The starting design, a 117-residue nanobody, sat against a bacterial type II toxin-antitoxin RelE/ParE family toxin mainly through its CDR2 loop. All structures and binding outcomes described here were computed, and none was tested experimentally.

Target sequence: MPYEIVLTVEAIGDLRNLRADLRSKARSAIETYLRYEPMKVSKSRIKRLRGLLHPEYRLRVDELRVFYDIRENTVEVLAIVPKSEAEDWLEQNGEADEGSNSERSSE

Starting design: EVQLVESGGGLVQPGRSLTLSCAASGFTFIDYSYGWYRQAPGKQRELVAAIFGGLKFYADSVKGRFTISRDNAKNSIYLQMNSLRPEDTALYYCAAGSKGRPEPDYWGQGTQVTVSS

The predicted pose of the binder on its target:
Amino acid sequence: MPYEIVLTVEAIGDLRNLRADLRSKARSAIETYLRYEPMKVSKSRIKRLRGLLHPEYRLRVDELRVFYDIRENTVEVLAIVPKSEAEDWLEQNGEADEGSNSERSSE
Amino acid sequence: EVQLVESGGGLVQPGRSLTLSCAASGFTFIDYSYGWYRQAPGKQRELVAAIFGGLKFYADSVKGRFTISRDNAKNSIYLQMNSLRPEDTALYYCAAGSKGRPEPDYWGQGTQVTVSS
Repeated sequence: MPYEIVLTVEAIGDLRNLRADLRSKARSAIETYLRYEPMKVSKSRIKRLRGLLHPEYRLRVDELRVFYDIRENTVEVLAIVPKSEAEDWLEQNGEADEGSNSERSSE
Repeated sequence: EVQLVESGGGLVQPGRSLTLSCAASGFTFIDYSYGWYRQAPGKQRELVAAIFGGLKFYADSVKGRFTISRDNAKNSIYLQMNSLRPEDTALYYCAAGSKGRPEPDYWGQGTQVTVSS
């Protein structure tokens, strides 16, 4: 069952600011990996971000990190940021799970 | 010649639903991204919903109430508007952006939606 994929205001802005080749790669990877199995964790692609209420997951696309949540049959893409900015983004924008304090990794 | 023609607007009571349609012609439909914008009197035009290939966007004010879709066989884009509110009153425009860009290059003439008792 395919998921609906929806971008937030921040994510659409991130997509606009990417170079054309990176924008194409990001859109293609989101379609390829998040359309059907957005929860399928792997070492190279999808990681569950434990200890956070939001974002719940991260998709790796070369030098980019795509942060997203899943709601019923919808993938909500929250941000698309460079690897070098991913930890800062998580620190500034991530919402920690109450009573949980686990280490986070954007890599 | 590129043309976008909106339809489906009208006067409806709060809480009711409308479906807007946009027929696109004069270009290869699948190569473009599409959006619905709206403009109320005295306000700036705002993006309501968009389709970028298979990806979608919704403004916060319409999330959960509006749904954008496309039908490649009919070269048409739709906006299903549920639970309409007076603040949804506006002239609604279909727009298309070439090469899948979110920014539009082409605009329709608009279809009026009025939500009032």

Residues are numbered sequentially along each chain, not by an antibody scheme. The binder's K56 paired its backbone with target strand residues I5 and L7 and formed a salt bridge to E4, while the neighbouring F52, L55, F57 and Y58 of CDR2 supplied nonpolar packing. CDR3 lay beside the target's helical arginines R16, R23 and R27.

## Design 1: L55Y

The binder's L55 rested against target I5, R27 and I30. Its replacement by tyrosine made for a worse predicted binder. No reliable pose emerged, but the ring may have been too bulky for this site.

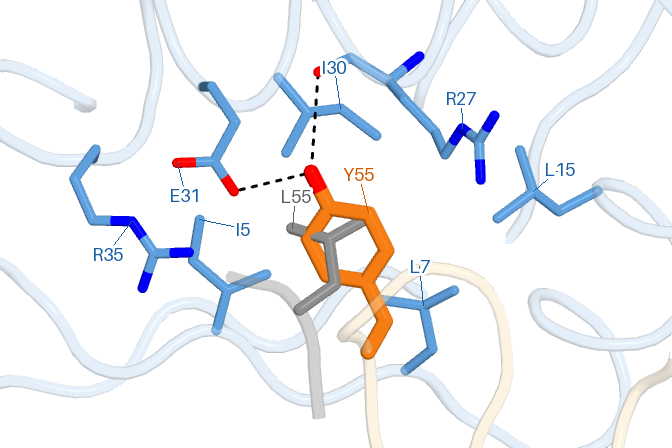
L55Y, with the old side chain gray, the new one orange and target residues, including I5, R27 and I30, blue. Each close-up shows one of several predicted models, with close polar atoms joined by dashes; a bond that most other predictions lack is treated as absent in the text.

## Design 2: F52G

F52G removed the CDR2 ring that lay against target I12. Applied to the baseline, it was predicted to disfavor binding strongly. The complex could not be modelled with confidence; lost nonpolar contact and a looser loop were plausible causes.

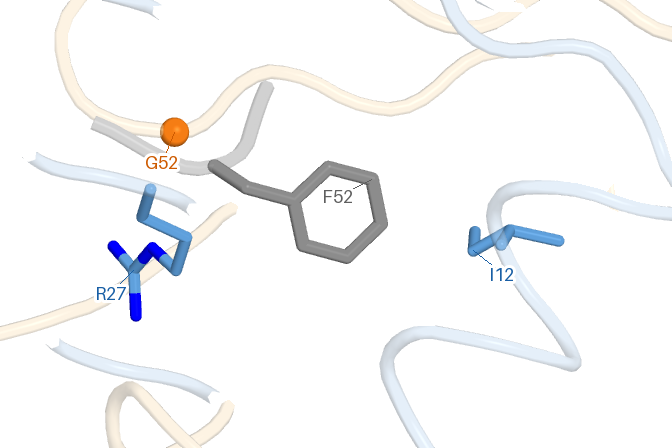
F52G laid onto the earlier pose, beside target I12 and R27.

## Design 3: K99P

K99, in CDR3, had no stable contact with the target. In the K99P variant, the modelled interaction was greatly strengthened, and this became the baseline. Proline packed against target R23, and removing a positive charge near the target's arginines probably eased repulsion.

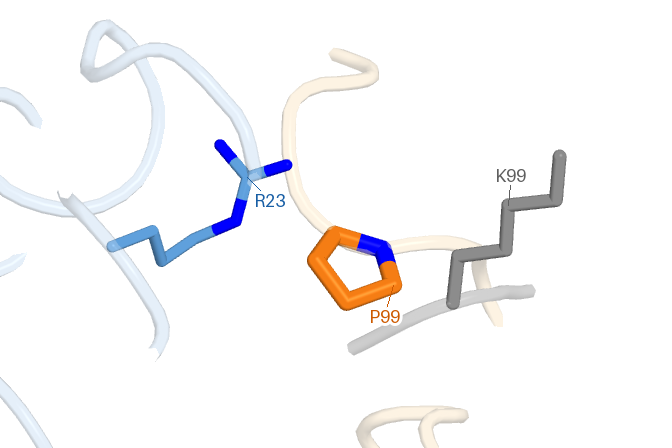
K99P beside target R23, with the old binder laid onto the new pose.

## Design 4: Y58W+P99A

These replacements enlarged the ring touching target V6 and removed the proline against target R23. Together they amounted to a large downgrade in predicted binding. The pose was uncertain, and their separate effects could not be distinguished.

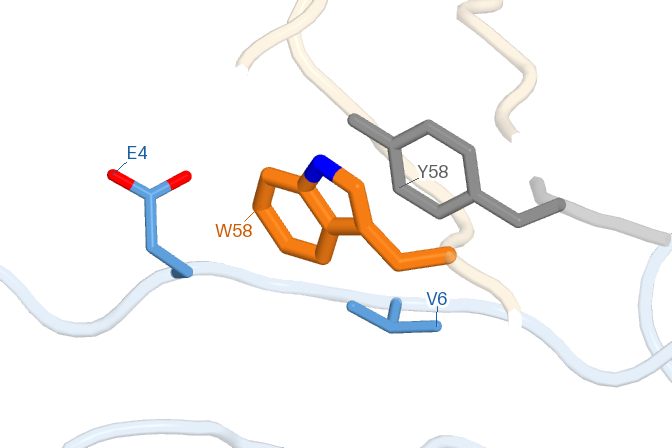
Y58W beside target E4 and V6.

## Design 5: D31M

D31, in CDR1, made no lasting target contact. With D31M, the binder was expected to hold the target far less firmly. Methionine found no partner either, and a new contact between binder L55 and target L7 did not explain the loss. The aspartate may have offered longer-range attraction to the arginines.

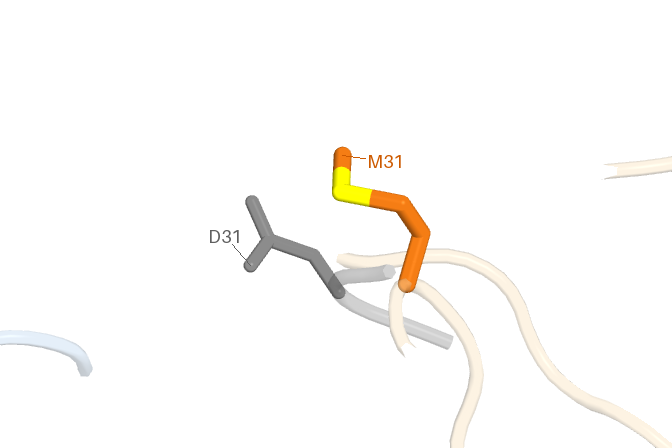
D31M, with no target residue near enough to be drawn.

## Design 6: L55Q

L55Q put a polar amide where leucine had met target I5, R27 and I30. It made for a much worse predicted binder. Glutamine still touched I5 and I30, and both it and the backbone of binder F52 gained hydrogen bonds to R27. These apparently could not repay the cost of placing an amide among nonpolar groups.

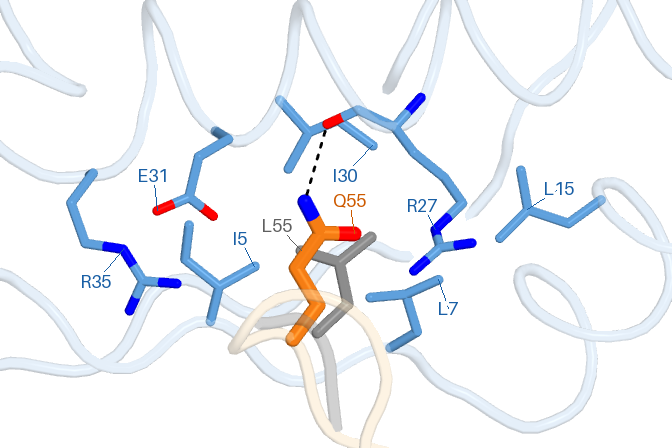
L55Q among target residues including I5, R27 and I30.

## Design 7: P99N

P99N exchanged the proline against target R23 for a small, neutral amide. Applied to the baseline, it was binding-neutral in the prediction and was not kept. Asparagine only grazed R23 and R27, and binder K56 lost its packing against target E4. The tolerance suggested that losing lysine had mattered more than gaining proline.

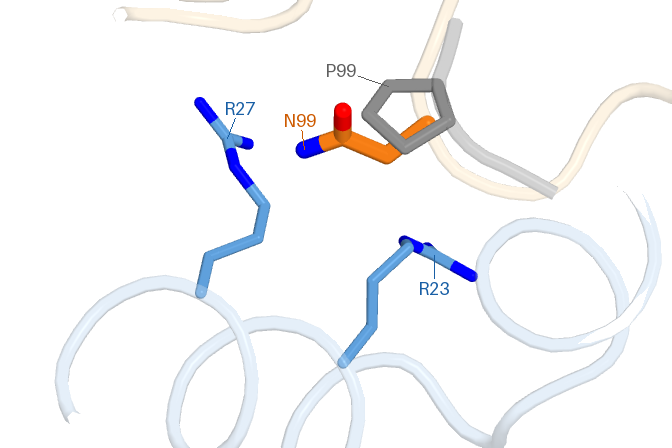
P99N beside target R23 and R27.

## Design 8: Y58F

Y58F removed the hydroxyl from the CDR2 ring lying on target V6. In this variant, the computed interaction was weakened. Phenylalanine still met V6, and binder L55 gained contact with target L7, so the contacts left the hydroxyl's apparent value unexplained.

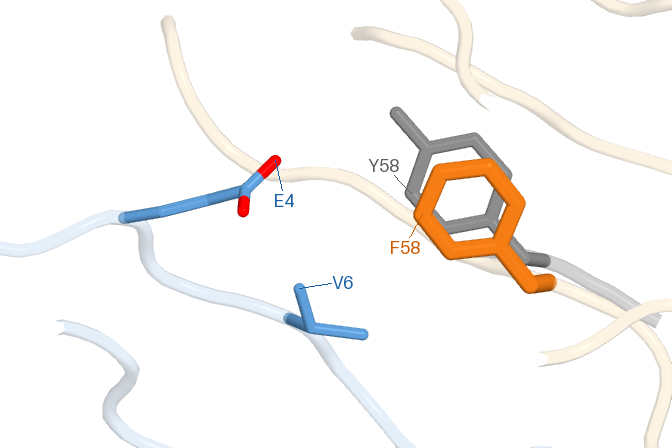
Y58F near target E4 and V6.

## Design 9: G54D

The backbone of binder G54 hydrogen-bonded to target R35. Aspartate here was a major downgrade to predicted binding, and no dependable pose was obtained. The loop may have needed glycine's flexibility, or the acid may have been repelled by target E31.

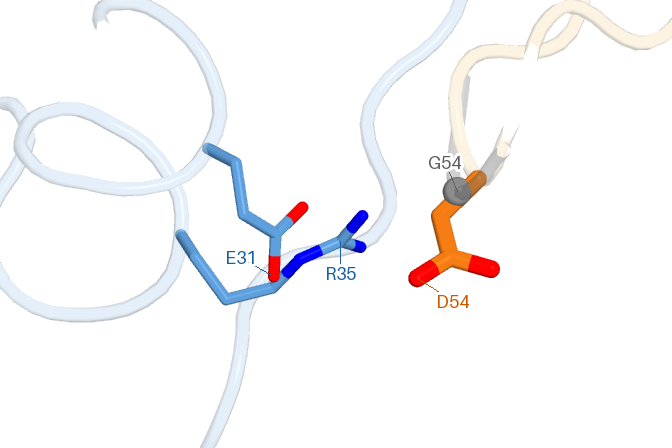
G54D beside target E31 and R35.

## Design 10: D31Y+F52I

In the baseline, binder D31 had no steady partner, while F52 touched target L7 and I12. With D31Y+F52I, the binder was predicted to hold the target much less firmly. Its placement was unresolved. Losing the aspartate could have sufficed, as D31M suggested, so isoleucine's own effect remained unknown.

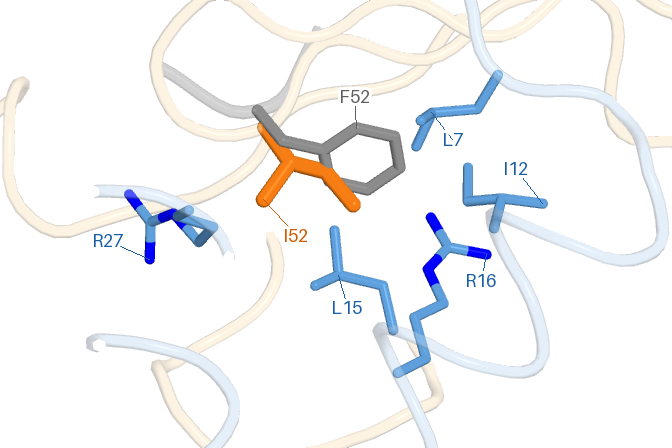
F52I among target residues including L7, I12 and L15.

## Design 11: G100D

G100, in CDR3, only brushed target R16 and R23. G100D made for an essentially unchanged binder in the prediction, and the baseline stood. Binder L55 gained contact with target L7, but the aspartate scarcely reached R23, probably leaving it poorly placed for a salt bridge.

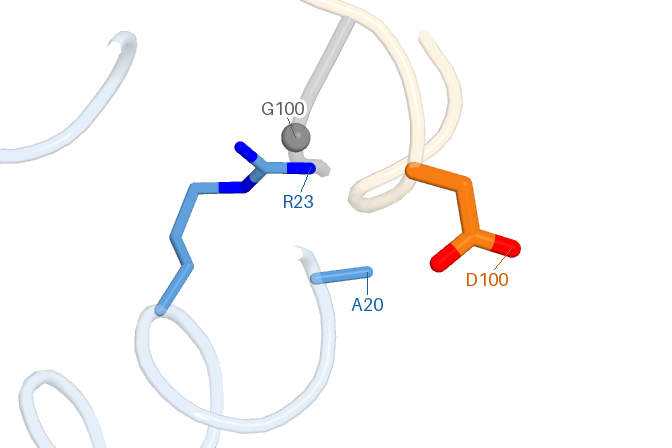
G100D near target A20 and R23, with the old binder laid onto the new pose.

## Design 12: S33D+P99Q

S33, in CDR1, had no consistent target contact, while binder P99 lay against target R23. Applied together, the replacements favored predicted binding and formed the new baseline. D33 made a salt bridge with target R27, and Q99 packed against that same arginine. The binder's G100 backbone also bonded to R23, and its L55 met target L7. The charge pair was a plausible contributor, although this design did not isolate it.

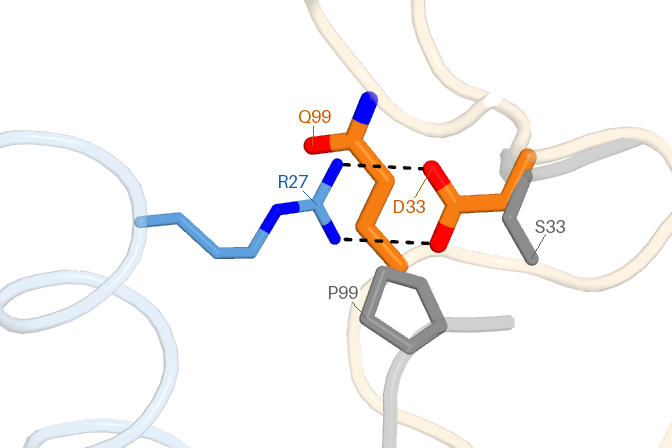
S33D+P99Q around target R27, with the old binder laid onto the new pose.

## Design 13: F52L

Binder F52 now contacted target L7, I12, L15 and R27. In the F52L variant, the modelled interaction was strengthened, and leucine was carried forward. It retained only I12, while binder L55 lost contact with L7 and R27. These losses did not explain the gain; perhaps a smaller nonpolar side chain fitted more easily beside the salt-bridged R27.

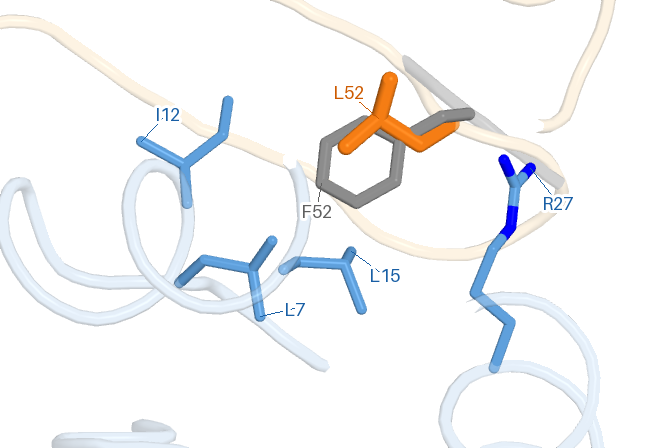
F52L among target L7, I12, L15 and R27.

## Design 14: G53Q+G100D

Binder G53 lay at the fringe of target R27, and the G100 backbone bonded to target R23. The double replacement was neutral for predicted binding and was not retained. Both contacts persisted, although binder L52 lost its packing against target I12. Neither added side chain seemed to find a useful partner.

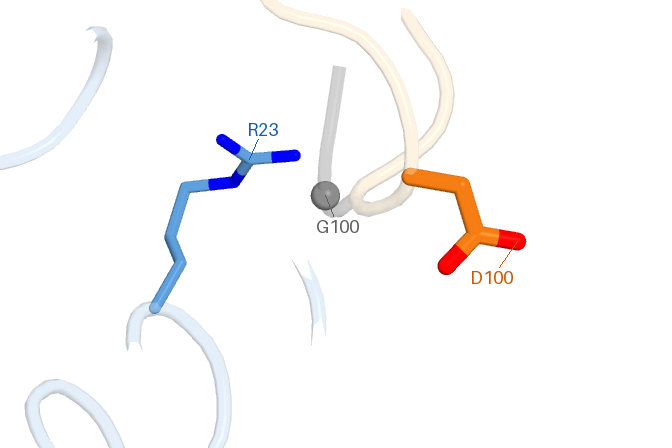
G100D beside target R23.

## Design 15: G100E

G100E placed a longer acid at the binder position bonded to target R23. With it, the binder was expected to hold the target about as firmly, and glycine stayed. The hydrogen bond survived, presumably because it depended only on the backbone.

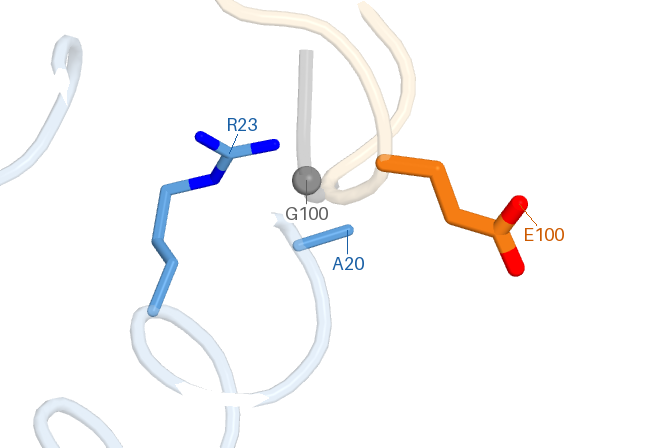
G100E near target A20 and R23.

## Design 16: D33T

D33T removed the binder's carboxylate paired with target R27. It made for a far worse predicted binder. Threonine hardly reached R27, and although binder L55 regained contact with that arginine, P102 in CDR3 lost its backbone bond to target R16. This single replacement supported an important role for the salt bridge.

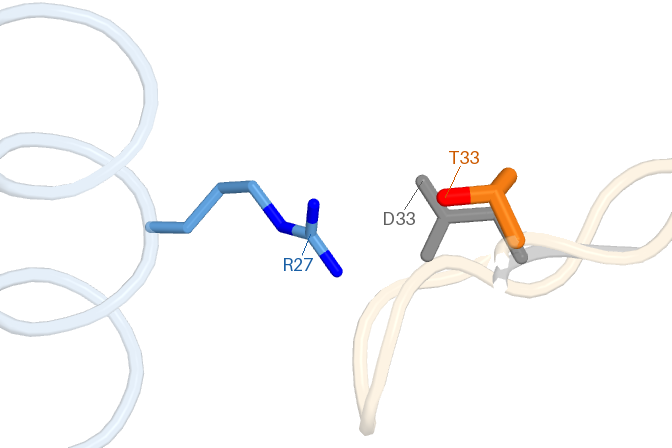
D33T beside target R27.

## Design 17: L52K

L52K introduced a positive charge where leucine touched target I12. Applied to the baseline, it disfavored computed binding. Lysine still packed against I12, but its charge was probably unwelcome at a nonpolar patch bordered by target R27.

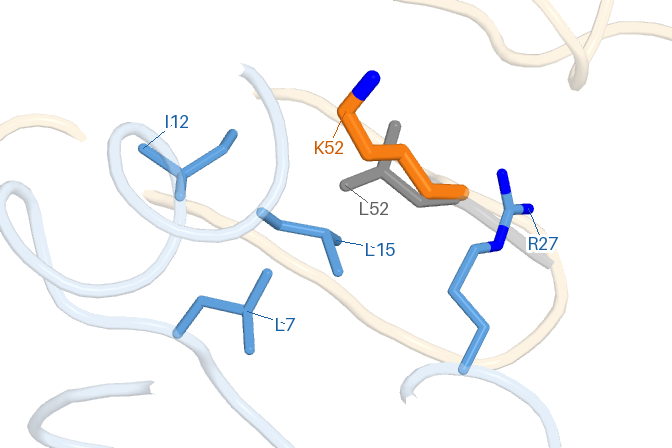
L52K among target L7, I12, L15 and R27.

## Design 18: L52N+R101F

Binder L52 rested on target I12, while R101 in CDR3 skimmed target R23. In the L52N+R101F variant, the predicted interaction was greatly weakened. N52 packed against and hydrogen-bonded to target R27, and F101 took over I12. Binder E103 gained a salt bridge to target R16, but Q99 lost its packing and G100 and P102 their backbone bonds. CDR3 appeared to have shifted unfavorably, though neither replacement could be blamed alone.

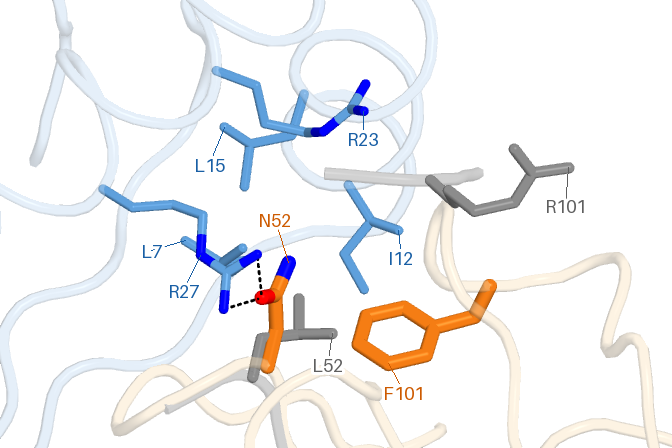
L52N+R101F among target residues including I12, R23 and R27.

## What the target favored

The best design overall was design 13, which carried S33D+F52L+K99Q relative to the start. It was predicted to bind far better than the starting design, with a confidently modelled interface.

Final design: EVQLVESGGGLVQPGRSLTLSCAASGFTFIDYDYGWYRQAPGKQRELVAAILGGLKFYADSVKGRFTISRDNAKNSIYLQMNSLRPEDTALYYCAAGSQGRPEPDYWGQGTQVTVSS

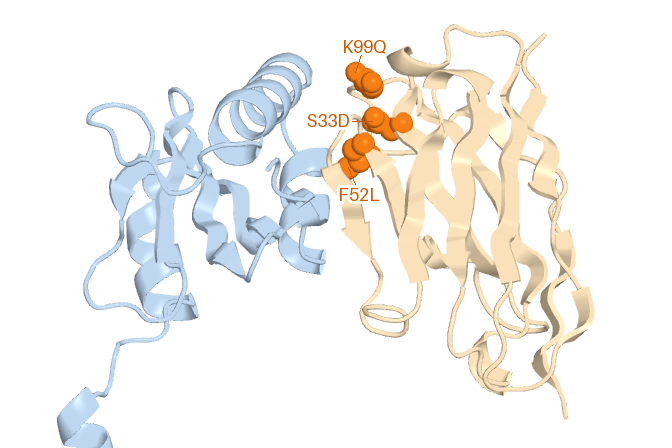
The final complex, with the target pale blue, the binder pale orange and side chains differing from the start as orange spheres.

The predictions favored a binder whose CDR2 covered the target's strand and adjoining nonpolar surface, with leucine at 52 against I12, leucine at 55 against I5 and I30, glycine at 54 and tyrosine at 58. Binder K56 paired with the strand, F57 covered target T8, V9 and I12, and P102 met target R16, although these three were never varied. Facing the arginines, the predictions favored aspartate at binder position 33, paired with target R27, and an uncharged residue such as glutamine at 99. Aspartate at 31 was worth keeping despite its lack of direct contact, whereas an acid at 100 added nothing.

The predictions argued against tyrosine or glutamine at 55, glycine or lysine at 52, aspartate at 54, phenylalanine at 58 and lysine at 99. Additional contacts alone did not ensure better modelled binding; the size, polarity and charge of each side chain appeared to matter more.